The target was the C-terminal cupin domain of a bacterial type II phosphomannose isomerase.

Target sequence: MSSSHEDRPWGSFDVLVDASHTKVKRLTVNPGQRLSLQSHKLRDEHWVVVAGTAEVTLDDETLVLSYGQHVYVRRGAKHRIACKGDSQLEIIEVQTGDGFPEEDIVRYSDDYHRAG

Starting antibody Fv, with heavy (H:) and light (L:) chains each numbered sequentially: VH: EVQLQESGPSLVKPSQTLSLTCSVTGDSVSKNQWSWIRKFPGNKLEYMGYINPNGKTFYHPSLKSRISITRDTSKNQHYLQLSSVTTEDTATYYCANTALAYWGEGTLVTVSA VL: DIVLTQSPATLSVTPGDSVSLSCRASQSVDEFLHWYQQKSHESPRLLIKYTSDSLSGIPSRFSGSGSGTDFTLSINSVETEDFGMYFCQQDSELHFTFGGGTKLEIK

Predicted complex (target, then binder):
């Protein structure tokens, strides 16, 4: 099927592959922006930096990933992507596991509770 | 170092179109998202909208019928047009980057007969 | 629209005082609340990003705290160069909004 594109406050993403056995997204994150801290129970995520530089939170660790580097995000791990530096970050995200429903997303907030 | 500079007329008559230019140095207009913000008398700030690298725009809902943000990648500039202005559009206009970390110097535009 | 209400509107202090500026959001903005300083005839300057993140080149006397809908910018031992306007801003949703500002002035 055709790919899809969605704008977000931090940038945008494209769904490149949406199949029963995998979902592949391209994430574009603008300089100085980051995504919400999340976890998922049903899926693992594999992130490859294909442009720019990422600052990745993974549980209690912080990683800096440059072009061509990658990280594995296991099920249940708390994770967040931030764009480091002055150039847009592009990440190819490959999702694998038991399913990819939106209801599987758990979002966290630094020092506060989500009101809704 | 990224630098932004607004330019354009300081006086515009009611019902005319306000047109401003943002000149960018130290970065490429085609590679990042760029924003316009204005500050009204009384220190009220309003986010007006942005243009992203693929040319897609987002506009403040109250401005959507009157605003256009465009760019010229060969000149490394982006532009604000606001049509059908009134005296209530008198403000200092700023261009800025996506994170609102780099701002231009701002330009005061007065709408007056 | 997410409304950000800043208080007080004006805060008069003597250099050396410690102060707190309040920003309240009409709905949760999670951590996506940022603070700016604007001095007379200058452009806004980003002080604090994501509620509490320190930024290079910003004096350590500036700090941010808060959660969800209630946020605070603290200035520990105000210096004469700190007088001016302070704004909060949210980008938790695409229609970004600013607070009405707090003026920090010399007593």

All structures, and the effect of every substitution, were inferred from computational predictions rather than measured.

## Round 1: Four loops

The combination H:Pro53Tyr, H:Asn54Ser, L:Phe32Gln and L:Phe96Val was predicted to be damaging relative to the starting design. Originally, H:Pro53 rested against target Gln88, L:Phe32 against target Ser36 and L:Phe96 against target Pro9, while H:Asn54 grazed target His5. The variant could not be placed reliably on the target, so its contacts were unknown.

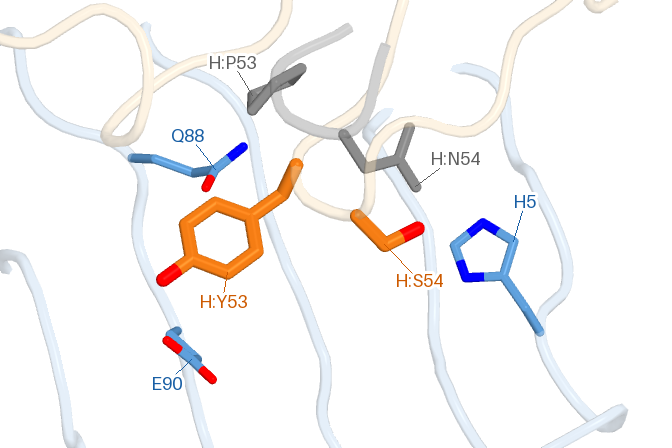
H:Pro53Tyr and H:Asn54Ser, with old side chains in gray, new ones in orange, and target His5, Gln88 and Glu90 in blue. Throughout, dashed lines are the polar contacts of just the one model drawn; the discussion ignores those that don't recur across predictions.

## Round 2: CDR-H1, CDR-L1 and CDR-L3

Together, H:Lys31Arg, L:Glu31Lys, L:Asp91His and L:Phe96Pro were predicted to be damaging. L:Glu31 had formed salt bridges with target Arg34 and Arg80 and a hydrogen bond to target Tyr112. A lysine there would probably be repelled by both arginines, but no dependable complex emerged, and the charge reversal was not tested alone.

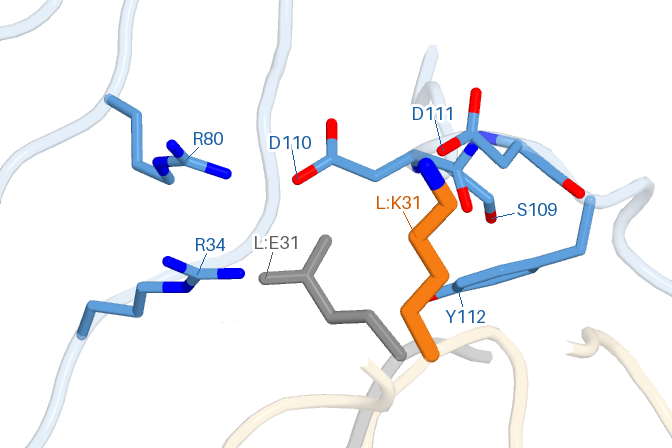
L:Glu31Lys overlaid on the earlier pose, with target Arg34, Arg80, Asp110 and Tyr112.

## Round 3: Loops and framework

A damaging effect was predicted for H:Lys31Gln, H:Asn52Ile, L:Lys49Leu and L:Asp91Tyr. All four original residues made only marginal contact, L:Asp91 with target Pro9 and Gln33. The variant's placement was uncertain, and such faint contacts did not explain the loss.

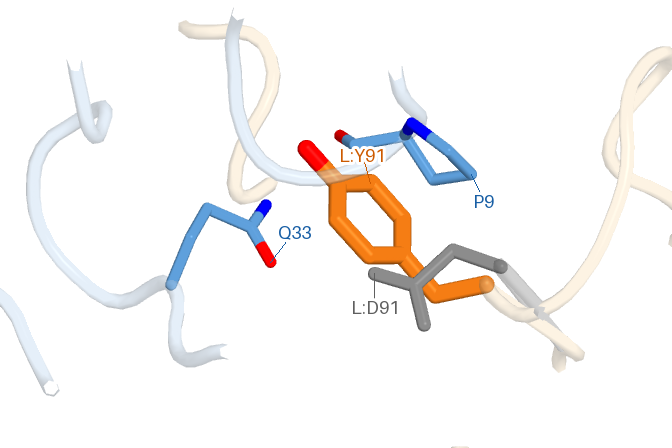
L:Asp91Tyr superimposed on the earlier pose, beside target Pro9 and Gln33.

## Round 4: CDR-H2 and CDR-L3

Pairing H:Tyr50Ala with L:Glu93Arg was predicted to be damaging. The tyrosine had only brushed target Asp7, and the glutamate target Pro9. With no trustworthy model of the new interface, the cause remained unclear.

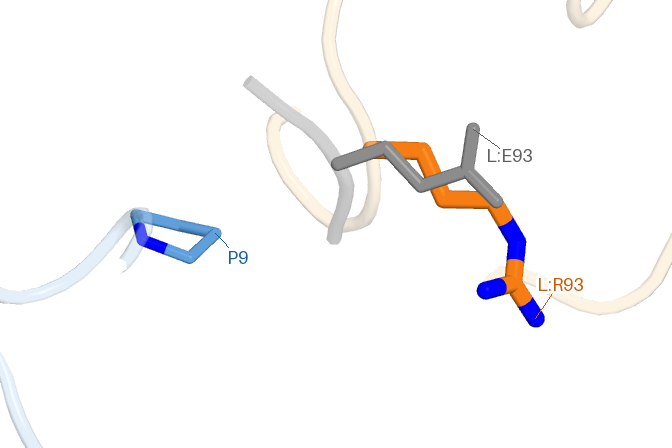
L:Glu93Arg overlaid on the earlier pose, near target Pro9.

## Round 5: CDR-L2

L:Tyr50Gly with L:Asp53Arg was predicted to be damaging. L:Tyr50 had hydrogen-bonded to target Gln33 and to the backbone of target Gly32 and Arg34, while lying against that arginine, which also formed a salt bridge with L:Asp53. No binding mode was resolved, plausibly because the pair removed the aromatic ring and set one positive charge against another.

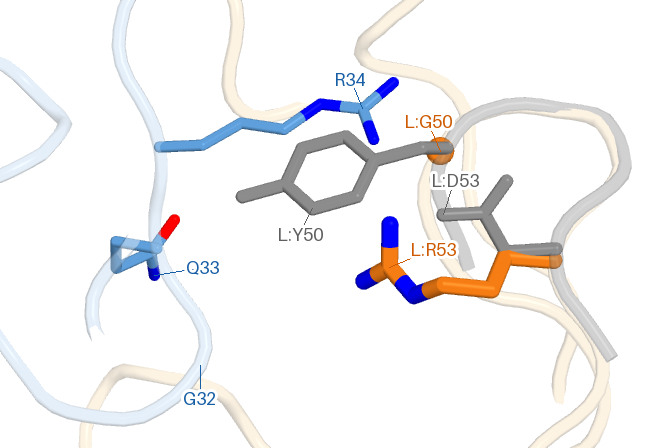
L:Tyr50Gly and L:Asp53Arg on the earlier pose, with target Gly32, Gln33 and Arg34.

## Round 6: CDR-L1

On its own, L:Phe32Gln was predicted to be damaging. The phenyl ring had lain against target Ser36, and the variant could not be positioned with confidence. A flexible, polar amide was probably a poor replacement for that flat packing surface.

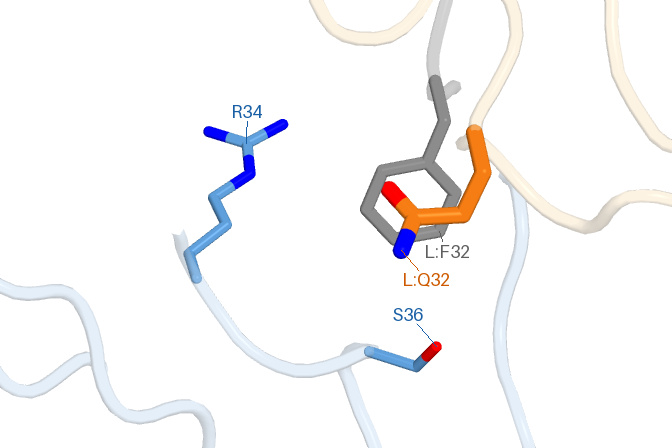
L:Phe32Gln with target Arg34 and Ser36.

## Round 7: CDR-H3

H:Thr98Ser was predicted to be strongly advantageous and became the running best. Threonine had packed against target Asn30 and Gln33, whereas serine kept only the Asn30 contact. Target Gln33 also exchanged its hydrogen bond with L:Tyr50 for one with L:Asp91. Removing a methyl group may have given this glutamine room to settle more favorably between the chains.

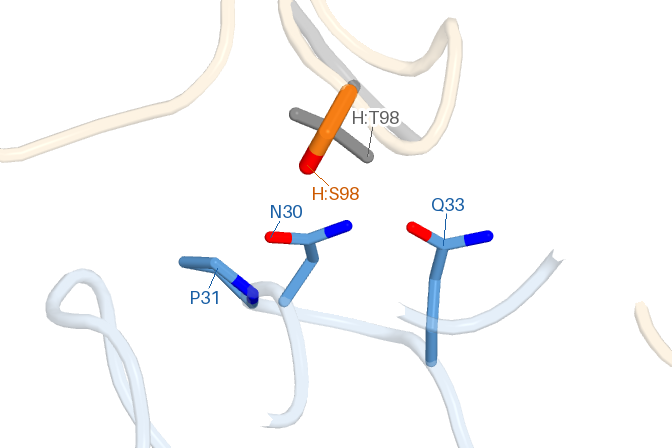
H:Thr98Ser with target Asn30, Pro31 and Gln33.

## Round 8: CDR-H1 and CDR-H2

Adding H:Asn32Tyr and H:Pro53Leu to the new running best was predicted to be severely damaging. H:Asn32 had lightly touched target Pro31, Asp86, Ser87 and Gln88, the last of which also met H:Pro53. A tyrosine ring may have crowded this site, although the variant gave no reliable structure and the two effects were not separated.

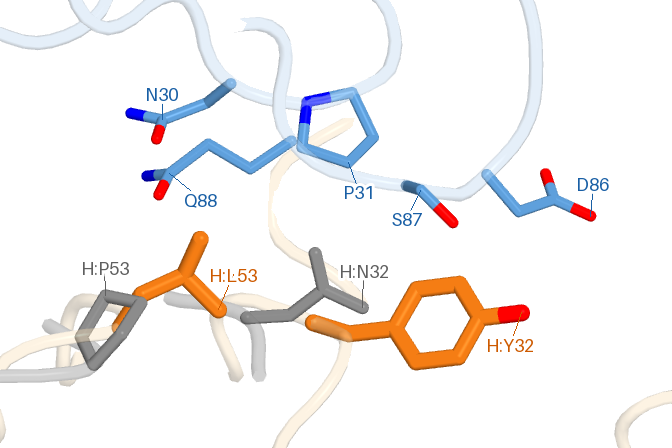
H:Asn32Tyr and H:Pro53Leu with target Pro31, Asp86, Ser87 and Gln88.

## Round 9: CDR-H1

The single substitution H:Asn32Arg was predicted to be severely damaging. Although the asparagine had bordered target Asp86, a potential partner for a positive charge, no credible complex was obtained. Arginine's bulk or charge may have been hard to accommodate against these target loops.

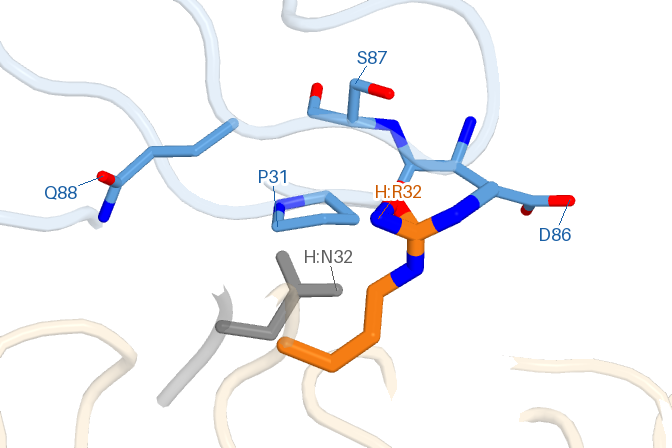
H:Asn32Arg with target Pro31, Asp86, Ser87 and Gln88.

## Round 10: CDR-H2

H:Pro53Lys was predicted to be tolerated but was not carried forward. Lysine preserved the packing against target Gln88, adding a hydrogen bond to it and a salt bridge with target Glu90. Meanwhile, H:Gln33 lost its hydrogen bond to target Asn30, which may have offset these gains.

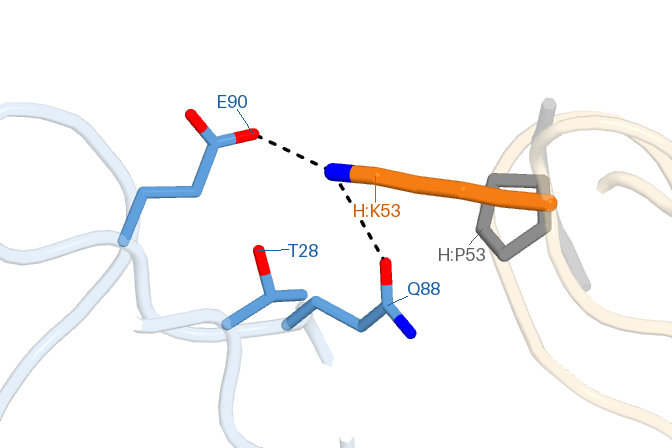
H:Pro53Lys with target Thr28, Gln88 and Glu90.

## Round 11: CDR-H1 and CDR-H2

For H:Asn32Lys with H:Tyr50Arg, the predicted effect was severely damaging. The original residues had skimmed the target, H:Asn32 around Pro31 and Asp86, and H:Tyr50 at Asp7. The variant had no well-defined placement, consistent with H:32 disfavoring long basic side chains, though H:Tyr50Arg could also have contributed.

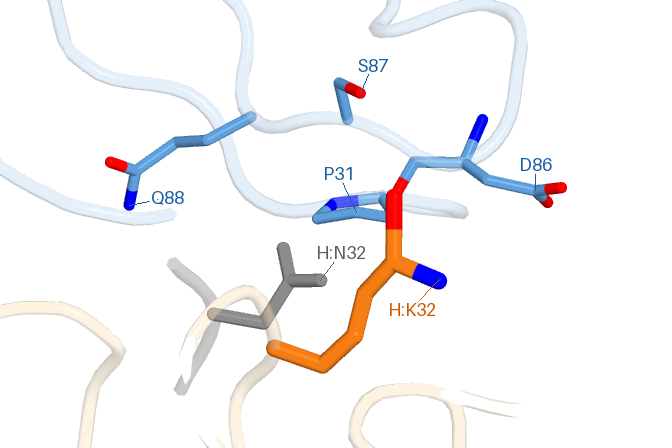
H:Asn32Lys with target Pro31, Asp86, Ser87 and Gln88.

## Round 12: CDR-L1 and CDR-L3

L:Asp30Glu and L:Phe96Leu were jointly predicted to be advantageous, and both entered the running best. L:Asp30 had hydrogen-bonded to target Ser109 but lay near the like-charged target Asp110. The longer glutamate still touched Ser109, while forming a hydrogen bond to target Ser36 and a salt bridge with target Arg107. Leucine gave up the phenylalanine's contact with target Pro9, and L:Ser67 gained packing against target Asp110. Better charge pairing was a plausible explanation, but neither substitution was isolated.

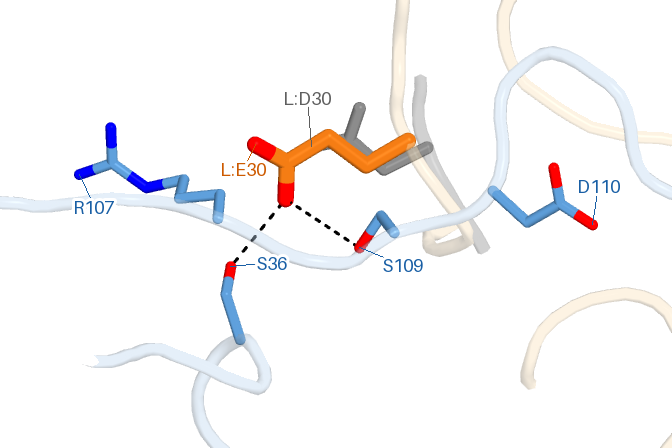
L:Asp30Glu with target Ser36, Arg107, Ser109 and Asp110.

## Round 13: CDR-H1 and CDR-H2

H:Asn32Gln with H:Lys56Arg was predicted to be tolerated, leaving the running best unchanged. Glutamine traded packing against target Pro31 for a hydrogen bond to the backbone of target Asp86, and arginine met target His5 more fully. L:Phe32 gained contact with target Leu35, while L:Ser67 lost target Asp110. A slightly longer neutral amide thus appeared to fit at H:32.

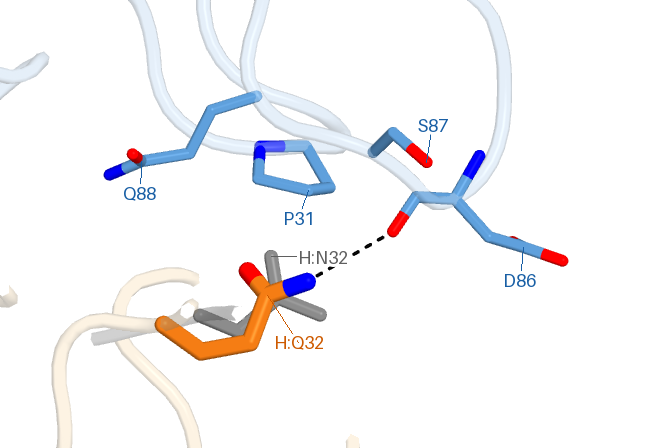
H:Asn32Gln with target Pro31, Asp86, Ser87 and Gln88.

## Round 14: CDR-L1 and CDR-L3

The set L:Ser28Tyr, L:Glu30Thr, L:Asp91Met and L:Leu94Arg was predicted to be severely damaging. L:Ser28 had no consistent target partner, but L:Glu30 had engaged target Ser36 and Arg107, L:Asp91 had hydrogen-bonded to target Gln33, and L:Leu94 had covered target Asp7, Arg8 and Pro9. No convincing complex remained, perhaps because three contact sites were disturbed at once.

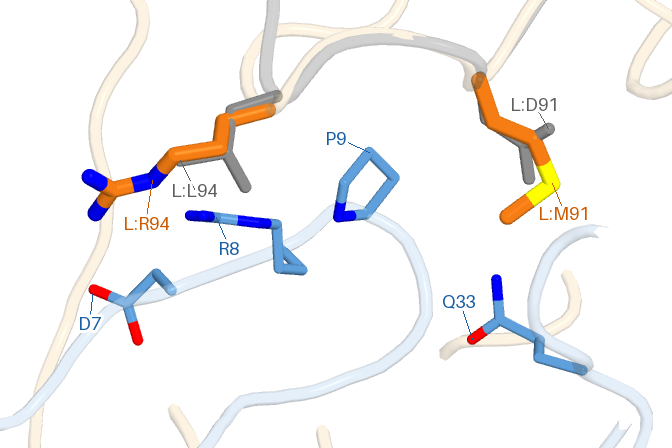
L:Leu94Arg and L:Asp91Met overlaid on the earlier pose, with target Asp7, Arg8, Pro9 and Gln33.

## Round 15: CDR-H3

Although predicted to be tolerated, H:Ala101Ser was not retained. Neither side chain made lasting contact with the target. Elsewhere, L:Ser67 exchanged packing against target Asp110 for a hydrogen bond to target His113.

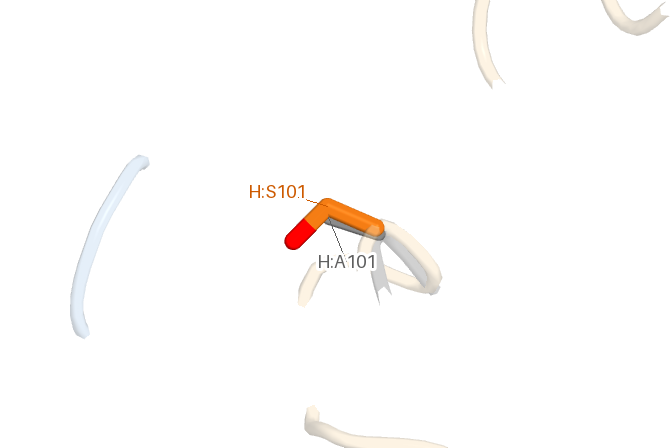
H:Ala101Ser, with no target residue near enough to be drawn.

## Round 16: CDR-H2

Tested alone, H:Lys56Arg was predicted to be tolerated, and the running best stood. Arginine lay against target His5, which lysine had only grazed, but the added contact brought no evident benefit.

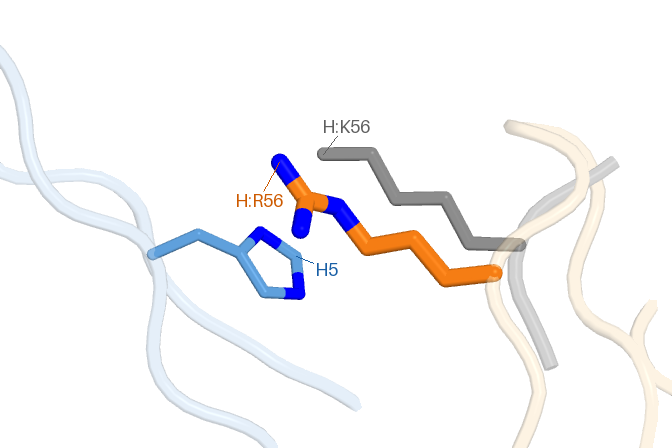
H:Lys56Arg with target His5.

## Round 17: CDR-H2, CDR-L2 and CDR-L3

In combination, H:Asn54Lys, H:Lys56Arg, L:Asp53Glu and L:Ser92Ala were predicted to be advantageous, and all were kept. Where H:Asn54 had lacked a stable target contact, lysine formed a salt bridge with target Asp14, albeit near the positive target Arg26. H:Arg56 again met target His5, L:Glu53 maintained the salt bridge with target Arg34, and L:Ala92, like serine, scarcely reached target Pro9. The new ion pair may have helped, but its share could not be established.

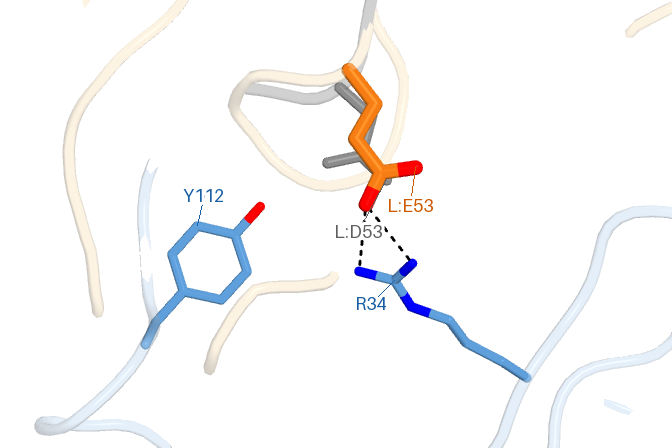
L:Asp53Glu with target Arg34 and Tyr112.

## Overall best design

The best design combined H:Asn54Lys, H:Lys56Arg, H:Thr98Ser, L:Asp30Glu, L:Asp53Glu, L:Ser92Ala and L:Phe96Leu. It was predicted to be far better than the start, and its interface was modelled with confidence.

Final sequence: VH: EVQLQESGPSLVKPSQTLSLTCSVTGDSVSKNQWSWIRKFPGNKLEYMGYINPKGRTFYHPSLKSRISITRDTSKNQHYLQLSSVTTEDTATYYCANSALAYWGEGTLVTVSA VL: DIVLTQSPATLSVTPGDSVSLSCRASQSVEEFLHWYQQKSHESPRLLIKYTSESLSGIPSRFSGSGSGTDFTLSINSVETEDFGMYFCQQDAELHLTFGGGTKLEIK

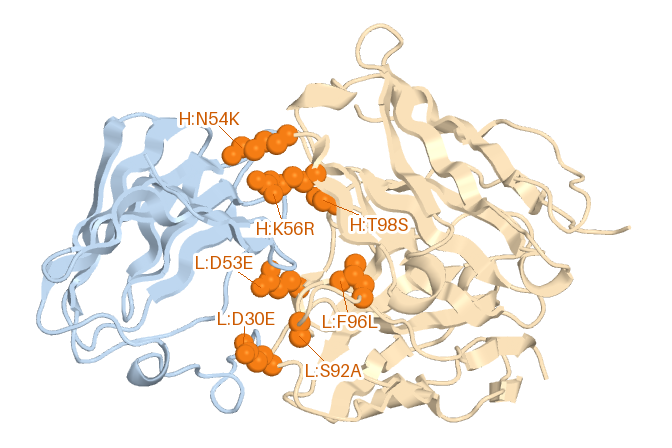
The final complex, with the target in pale blue, the binder in pale orange and side chains that differ from the start as orange spheres.

## What the predictions favored

The predictions favored acidic and aromatic light-chain residues around the target loop from Gly32 to Ser36. L:Glu31 paired with target Arg34 and Arg80, either acid at L:53 paired with target Arg34, and L:Asp91 hydrogen-bonded to target Gln33. L:Glu30 bonded to target Ser36, although its salt bridge with target Arg107 was absent from the final model. L:Tyr50 held the loop's backbone and L:Phe32 covered target Leu35 and Ser36, while the nonpolar L:Leu94 lay across target Asp7 to Pro9.

On the heavy chain, the clearest preference was for the smaller serine over threonine at H:98, which in the final model touched target Asn30 and hydrogen-bonded to target Gln33. Neutral amides suited H:32, and H:Gln33 bonded to target Asn30. Proline or lysine served at H:53, and basic residues at H:54 and H:56 reached target Asp14 and His5, respectively.

The predictions directly disfavored arginine at H:32 and glutamine at L:32. Evidence from combined substitutions alone also argued against tyrosine or lysine at H:32, positive charges facing target Arg34, and replacing H:Tyr50, L:Tyr50, L:Asp91 or L:Leu94.